Q: The target is TIGR02301 family protein from Hyphomicrobiales, and the binder is a nanobody, with both chains numbered sequentially. Every structure and every verdict here comes from a prediction model's view of the interface; nothing was measured at the bench.
Target sequence: MTRANRLRYVFAAALCLAVTTPATAQTVQPPYEARLIRLSEIVGSVHYLRTLCLKTDEGWRTKMQALIDLEATDPERRARFVAAFNKGYRSFASVHRKCNTVAIEAEELYRKQGLELASEIIARYGN
Starting nanobody: QVQLVESGGGLVQAGGSLRLSCAASGSISGFIVMGWYRQAPGKQREVVATSFDDGGTDYADSVKGRFTISRDNDKNTVDLQMNNLKPEDTADYYCRAVEIGRSLFEDDYWGQGTQVTVSS

Structure prediction before any mutation:
Amino acid sequence: MTRANRLRYVFAAALCLAVTTPATAQTVQPPYEARLIRLSEIVGSVHYLRTLCLKTDEGWRTKMQALIDLEATDPERRARFVAAFNKGYRSFASVHRKCNTVAIEAEELYRKQGLELASEIIARYGN
Amino acid sequence: QVQLVESGGGLVQAGGSLRLSCAASGSISGFIVMGWYRQAPGKQREVVATSFDDGGTDYADSVKGRFTISRDNDKNTVDLQMNNLKPEDTADYYCRAVEIGRSLFEDDYWGQGTQVTVSS
Repeated sequence: MTRANRLRYVFAAALCLAVTTPATAQTVQPPYEARLIRLSEIVGSVHYLRTLCLKTDEGWRTKMQALIDLEATDPERRARFVAAFNKGYRSFASVHRKCNTVAIEAEELYRKQGLELASEIIARYGN
Repeated sequence: QVQLVESGGGLVQAGGSLRLSCAASGSISGFIVMGWYRQAPGKQREVVATSFDDGGTDYADSVKGRFTISRDNDKNTVDLQMNNLKPEDTADYYCRAVEIGRSLFEDDYWGQGTQVTVSS
């Protein structure tokens, strides 16, 4: 009477180890990054036109500024927003030299577009 | 914060000349726009001359051909040469500078002003 009659088998498991490469710690851009860049550009353009036209109230950009500041804690990201602001400012300064009707109408139009864009970002991505 | 200090104001006879200078407490190479503004008693403040960092300038129609704005990046000054002065040029003159990119959106500086009086 032998106790060694247990099933003998060699279990050849083909271990296909899925080599999961660790995700590189790259900066993932939020889906609204291009909209924030555009918002920063608009704020720069509107800031210039208001400077040109001696508009002294400061409330026009408060909500746009707060949104950009919230997103601008990373130095590289802040630098991109600053560059967009400067581009908007410089491009409008090269075209608008006097506070005439065209400049006044452009200020109102782009200020409203900036407010709409900020509201869109908050509504779609603020959760 | 940048401080702007105007100098060169005073009393001058009609037809005379003055040179205003605006000294900045730091480098002006970061100022996209610098300008001179004026305010006569009972009037609104108006642009006189604007200097852009691309070398462009713009002047109010009332001063064109008589006034010249210039920057000096080495001295950190913006000057206004005023020639053929008229009594209607009598005002407080203010330097303005717009620095972009430093705080994102709060970079509008004014000097305290210098008085110009043109007597007939």
The first variant carries three mutations, Asp53Tyr, Asp54Gly and Gly101Pro. What do they do?

A: In the starting design, CDR2 residues Asp53 and Asp54 form salt bridges with target Arg90 and Arg97. Gly101, in CDR3, lies lightly against target Val82 and Asn86. With all three replaced, predicted affinity falls sharply, and the model no longer settles on a placement for the binder. Losing two acids that face arginines is a likely contributor, but proline may also stiffen the loop, and nothing here separates the three. The starting design remains the working design.

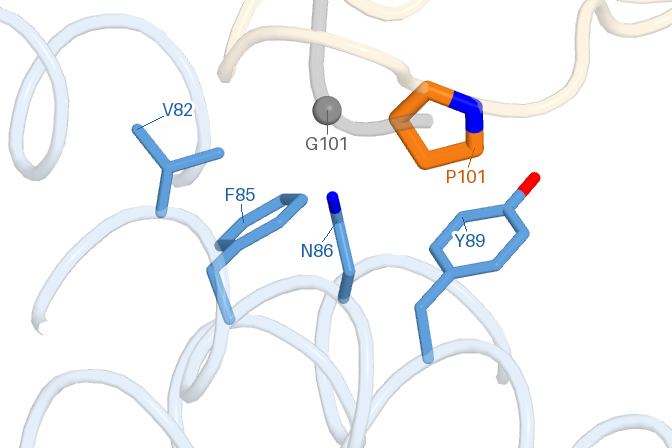
Close-up of Gly101Pro, with the old residue in gray, the new one in orange and target residues Val82, Phe85, Asn86 and Tyr89 in blue. Each close-up shows one of several predicted models, with close polar atoms joined by dashes; only those that persist from model to model count as bonds in the text.

Q: Next is a single mutation in CDR3, Arg96Lys. What was the arginine doing?

A: Its side chain hydrogen-bonds to the backbone of target Thr51 and also rests against that residue. The variant is a poorer predicted binder. Lys96 still leans on Thr51, but the hydrogen bond is gone, and a new one from binder Asp108 to target His47 does not make up for it. Lysine keeps the positive charge, so charge alone is probably not what matters here. The working design is unchanged.

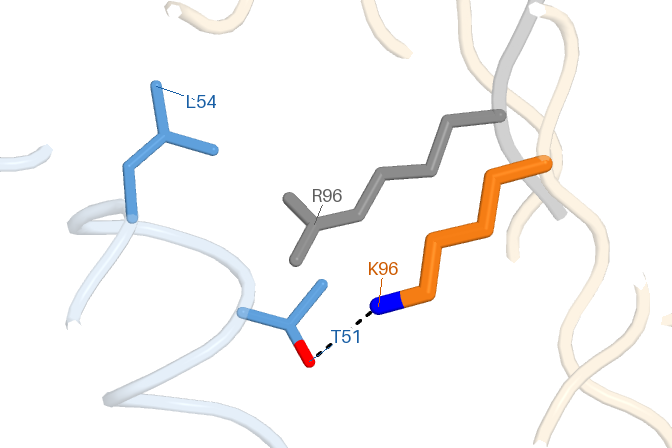
Close-up of Arg96Lys beside target residues Thr51 and Leu54.

Q: And Ile100Phe, also in CDR3?

A: Ile100 nestles against target Phe85, Asn86 and Tyr89. The mutation is predicted to destabilize the complex badly, leaving no dependable placement to read contacts from. Since this is the only change, the fault lies with phenylalanine at this position; its larger, rigid ring may not fit where isoleucine did. The variant is dropped.

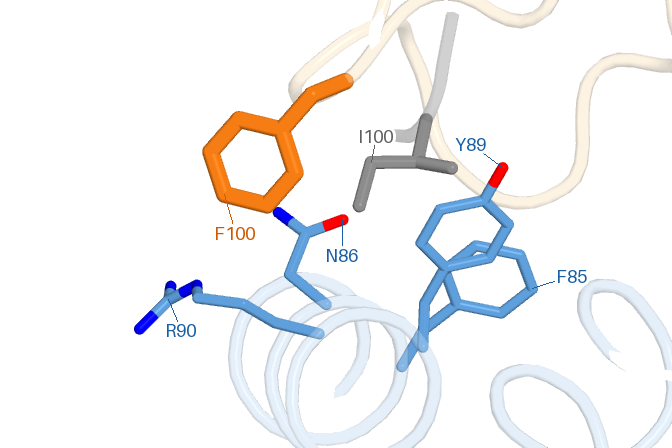
Close-up of Ile100Phe with target residues Phe85, Asn86, Tyr89 and Arg90.

Q: What about Asp58Glu, which keeps the charge but lengthens the side chain?

A: Asp58, in CDR2, touches target Arg97 and Lys98 and forms a salt bridge with the lysine. Predicted affinity is essentially unchanged. Glu58 still lies against both residues, although the salt bridge no longer appears. That suggests this particular charge pair contributes little overall. With no gain to keep, the working design still has Asp58.

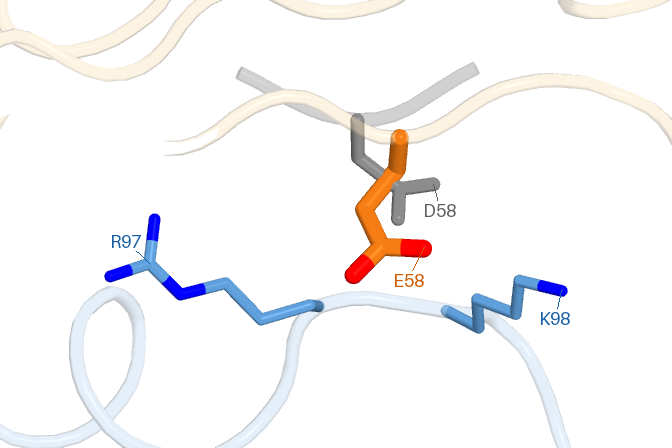
Close-up of Asp58Glu with target residues Arg97 and Lys98.

Q: The next variant combines Asp58Asn, Leu104Asn and Glu106Val. What do the old residues touch?

A: Asp58 has the contacts just described. In CDR3, Leu104 sits against target Ile68, Phe81 and Val82, while Glu106 only grazes target Arg61. Together the mutations make a better predicted binder, and all three enter the working design. The Asn58 side chain now hydrogen-bonds to the backbone of Arg97, and Val106 rests on His47 and Phe85. Asn104 makes only slight contact with Arg78 and Val82, but neighboring Phe105 now reaches Arg78 and Phe81. The gain belongs to the set, because no single mutation is isolated.

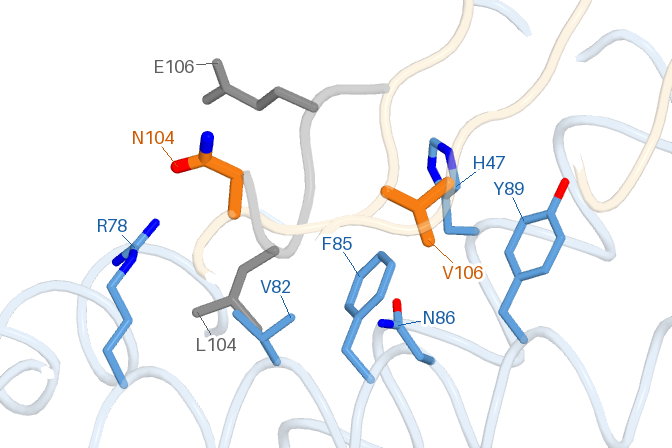
Close-up of Leu104Asn and Glu106Val, the old binder laid onto the new pose, with target residues His47, Arg78, Val82, Phe85, Asn86 and Tyr89.

Q: From that new working design, what happens with Phe52Ala, Asp53Gly and Ser103Asn?

A: Phe52 lies against target Tyr48, Ala93 and Arg97; Asp53 pairs with Arg90; and the backbone of Ser103 hydrogen-bonds to Arg78. The modelled interaction gets much weaker, and the binder's position becomes uncertain. Alanine and glycine remove an aromatic ring and a negative charge from the CDR2 contact, a plausible cause, though the share of each mutation is unknown. The working design stands.

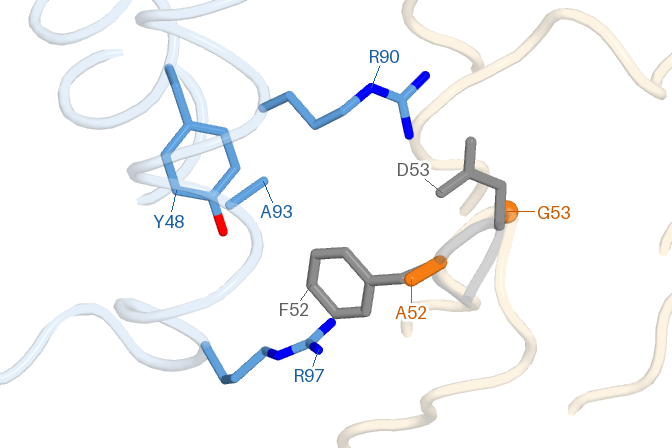
Close-up of Phe52Ala and Asp53Gly, the variant laid onto the earlier design's pose, with target residues Tyr48, Arg90, Ala93 and Arg97.

Q: Now Ile32Leu, Val33Ala and Asn104Leu, the last of which restores the original leucine.

A: Ile32, in CDR1, sits on target Tyr89 and Arg90, and Val33 brushes Tyr89. Asn104 touches Arg78 and Val82 only lightly. Predicted affinity drops steeply. Leu104 does regain Ile68, Phe81 and Val82, and Leu32 adds Asn86, but the whole pose shifts. CDR2 pays for it: Phe52 and Asp54 lose their contacts with Arg97, and Asn58 leaves Lys98. Greasy contacts gained in CDR3 apparently do not offset those losses. The variant is not kept.

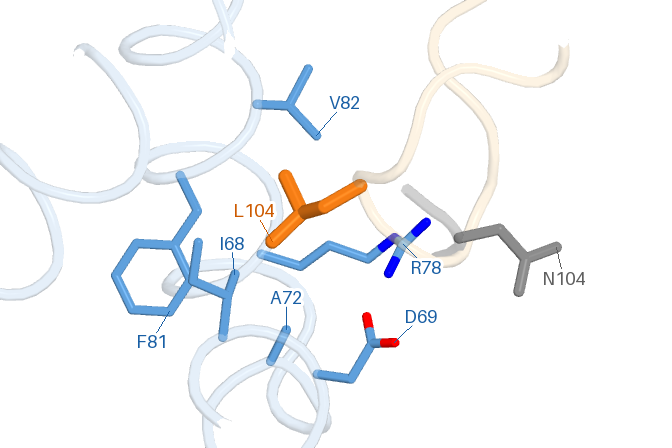
Close-up of Asn104Leu, the old binder laid onto the new pose, with target residues Ile68, Asp69, Ala72, Arg78, Phe81 and Val82.

Q: What if charge is introduced, with Val33Glu and Phe105Arg?

A: Val33 still makes only slight contact with Tyr89. Phe105 is buried among target Ile68, Arg78, Phe81, Val82 and Phe85. The pair is a poorer predicted binder. Arg105 finds a salt bridge with target Glu58, but it also sits near the like-charged target Arg61 and gives up the hydrophobic contacts. Glu33 merely skims Tyr48. A charged side chain seems a poor replacement in such a largely nonpolar pocket, though Val33Glu may share the blame. Both mutations are discarded.

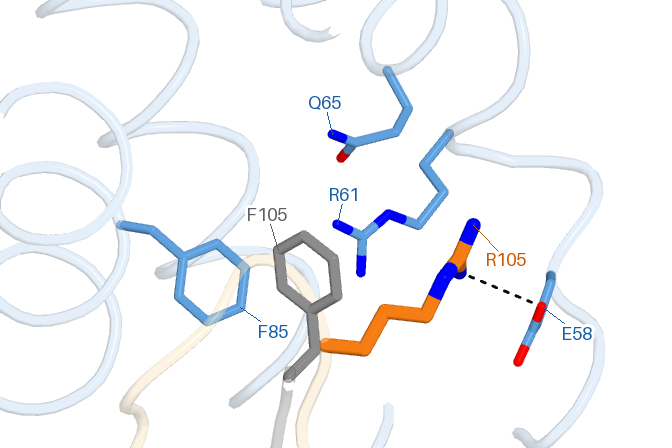
Close-up of Phe105Arg, the old binder laid onto the new pose, with target residues Glu58, Arg61, Gln65 and Phe85.

Q: How does the complex respond to Asn58Leu with Gly101Ile?

A: Asn58 holds the backbone of Arg97 through its side chain and lies against Arg97 and Lys98; Gly101 just meets Val82 and Asn86. This variant is predicted to destabilize the complex severely, with no trustworthy placement. Leucine cannot form asparagine's hydrogen bond, which may matter, but the bulk added at 101 is an equally open explanation. The working design keeps Asn58 and Gly101.

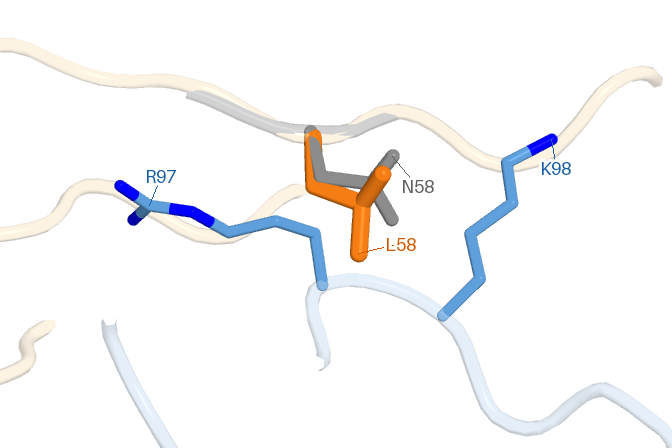
Close-up of Asn58Leu, the variant laid onto the earlier design's pose, with target residues Arg97 and Lys98.

Q: Next come Ile32Leu, Val98Lys and Arg102Thr.

A: Ile32 covers Tyr89 and Arg90, Val98 rests on Tyr89, and Arg102 lightly meets Ala79 and Val82. The modelled interaction gets weaker. Yet the contacts look respectable: Leu32 and Thr102 touch what their predecessors did, Lys98 reaches Phe85 as well as Tyr89, and Asn104 gains a hydrogen bond to Arg78. Phe105 loses Arg78 but picks up Met64 and Gln65. The contacts do not explain the decline, and the variant goes no further.

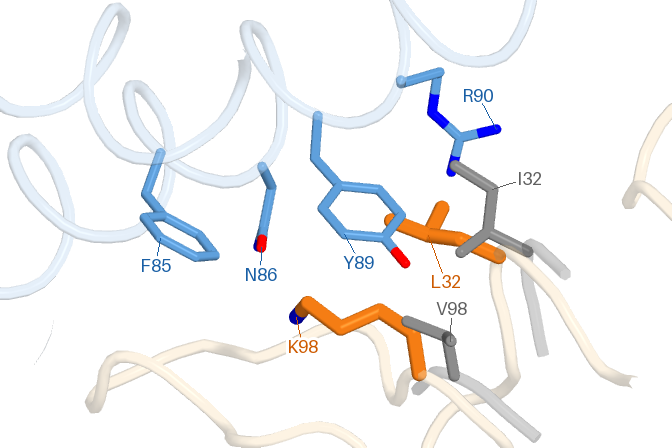
Close-up of Ile32Leu and Val98Lys with target residues Phe85, Asn86, Tyr89 and Arg90.

Q: Position 105 comes up again, this time alone, as Phe105Leu.

A: Phe105 is still surrounded by Ile68, Arg78, Phe81, Val82 and Phe85. Predicted affinity rises by a large margin, and Leu105 joins the working design. The leucine settles among Arg61, Met64, Gln65, Ile68, Val82 and Phe85. Around it, the backbones of Asn104 and Val106 gain hydrogen bonds to Asn86 and Arg61, and Ile100 reaches Arg90, while Phe52 lets go of Tyr48. A smaller, flexible hydrophobic side chain probably suits this pocket better than a flat ring.

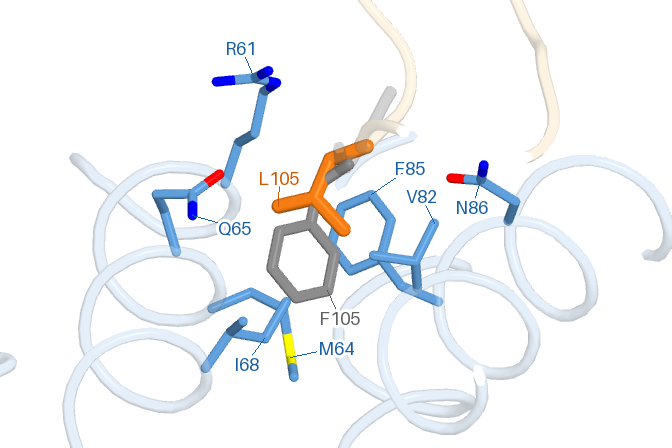
Close-up of Phe105Leu with target residues Arg61, Met64, Gln65, Ile68, Val82, Phe85 and Asn86.

Q: Does a still smaller side chain work there, as in Leu105Val?

A: Leu105 has the six contacts just listed. With valine, the variant becomes a far poorer predicted binder. Val105 only skims Arg61, and the backbone hydrogen bonds from Gly101 and Asn104 to Asn86 disappear, although Arg96 gains contact with Thr51. Valine is hydrophobic too, so the likely shortfall is reach. Leu105 stays.

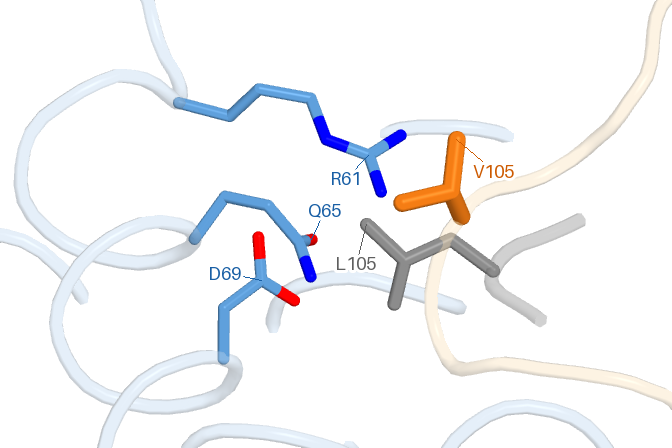
Close-up of Leu105Val, the old binder laid onto the new pose, with target residues Arg61, Gln65 and Asp69.

Q: What about Phe52Lys together with Gly101Thr?

A: In the present working design, Phe52 lies on Arg97, and the backbone of Gly101 hydrogen-bonds to Asn86. The pair is predicted to destabilize the complex strongly, and the model finds no convincing pose. Lysine would bring positive charge toward Arg97, a reasonable suspect, but Gly101Thr is not ruled out. Neither mutation is adopted.

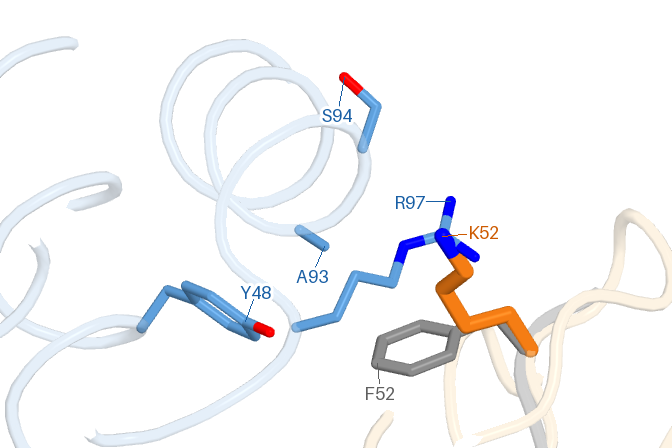
Close-up of Phe52Lys, the variant laid onto the earlier design's pose, with target residues Tyr48, Ala93, Ser94 and Arg97.

Q: And Gly56Leu, Val98Leu and Asp108Gly?

A: Gly56 has a faint contact with Arg97, Val98 sits on Tyr89, and Asp108 grazes Thr51. Predicted affinity collapses, and again no reliable placement emerges. Two of the three sites barely meet the target, so the old contacts offer little explanation, and the responsible mutation cannot be identified. The working design is retained.

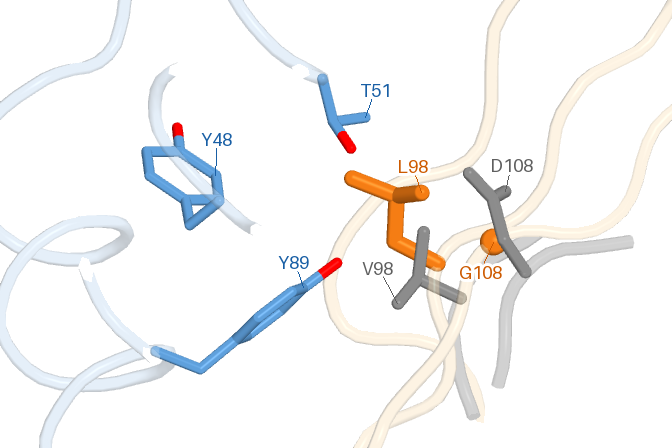
Close-up of Val98Leu and Asp108Gly with target residues Tyr48, Thr51 and Tyr89.

Q: Now Ile100Val and Gly101Ser, side by side in CDR3.

A: Ile100 rests on Asn86 and Arg90, and the backbone of Gly101 hydrogen-bonds to Asn86. This pair is a better predicted binder and becomes the working design. Val100 touches Asn86 and Arg90 more lightly, and Ser101 keeps the backbone hydrogen bond. Meanwhile, Val106 comes to rest on Asn86 and Asp107 on Arg61. Perhaps the slimmer valine lets the loop sit closer, but the two mutations are not tested apart.

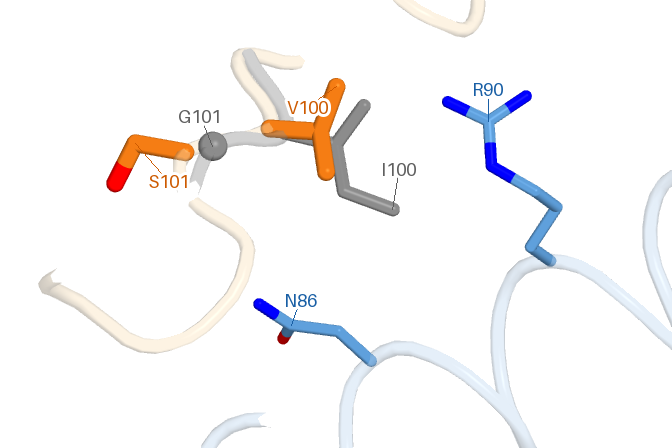
Close-up of Ile100Val and Gly101Ser with target residues Asn86 and Arg90.

Q: What does Asn58Ile do on its own?

A: The Asn58 side chain hydrogen-bonds to the backbone of Arg97 and lies against Lys98. The modelled interaction gets far weaker, with no clear pose. Isoleucine cannot make that hydrogen bond, which probably matters, and here no second mutation clouds the comparison. Asn58 is kept.

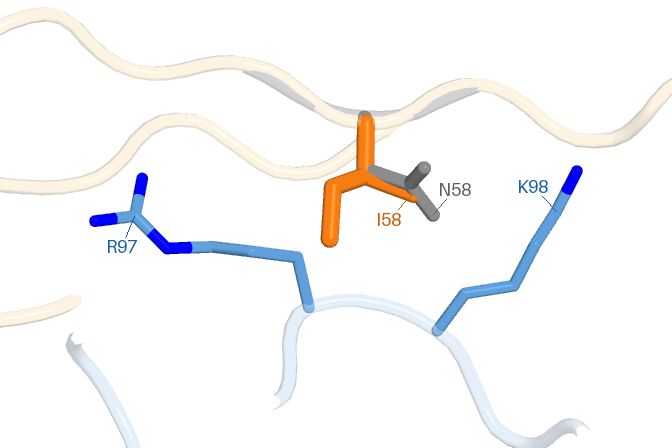
Close-up of Asn58Ile, the variant laid onto the earlier design's pose, with target residues Arg97 and Lys98.

Q: Which design comes out best overall?

A: It is the working design that gained Ile100Val and Gly101Ser, on top of Asp58Asn, Leu104Asn, Glu106Val and Phe105Leu. It is a far better predicted binder than the starting nanobody, and its modelled interface is confident.
Best design: QVQLVESGGGLVQAGGSLRLSCAASGSISGFIVMGWYRQAPGKQREVVATSFDDGGTNYADSVKGRFTISRDNDKNTVDLQMNNLKPEDTADYYCRAVEVSRSNLVDDYWGQGTQVTVSS

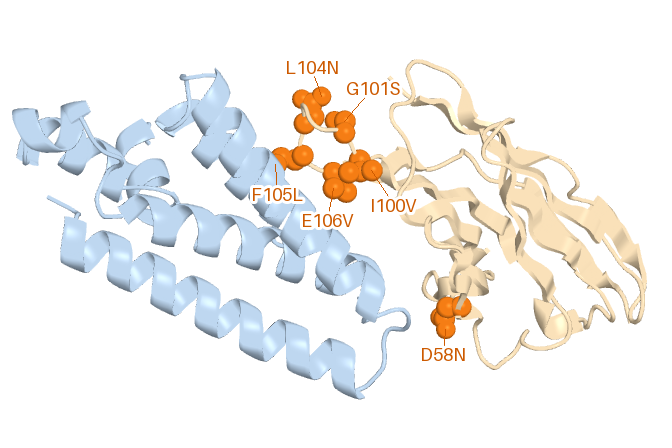
The whole final complex, target in pale blue and binder in pale orange, with side chains that differ from the start shown as orange spheres.

Q: So what does this target want from a binder?

A: The predictions favor a leucine at 105, filling the pocket lined by target Met64, Gln65, Ile68, Val82 and Phe85. Phenylalanine is too bulky or rigid, valine too short, and arginine, tested alongside another mutation, also fares worse.

In CDR2, they favor side chains suited to an arginine- and lysine-rich edge. Asp53 and Asp54 pair with Arg90 and Arg97, and Phe52 covers Arg97; every variant that replaces any of them does much worse, though always in combination. At 58, a polar side chain that can meet Arg97 and Lys98 works, whereas isoleucine clearly does not.

Arg96 is worth keeping for its hydrogen bond at Thr51, which lysine does not reproduce. At 100, phenylalanine is best avoided, while valine is acceptable beside Ser101. Position 101 seems to prefer small residues: glycine and serine appear in good designs, while proline, isoleucine and threonine appear only in failing combinations. Ile32 and Val98, which cover Tyr89, are also safest left alone, with the same caution about combined mutations. Finally, more hydrophobic contact is not automatically better: restoring Leu104 adds some, yet that variant shifts the pose and loses CDR2's hold.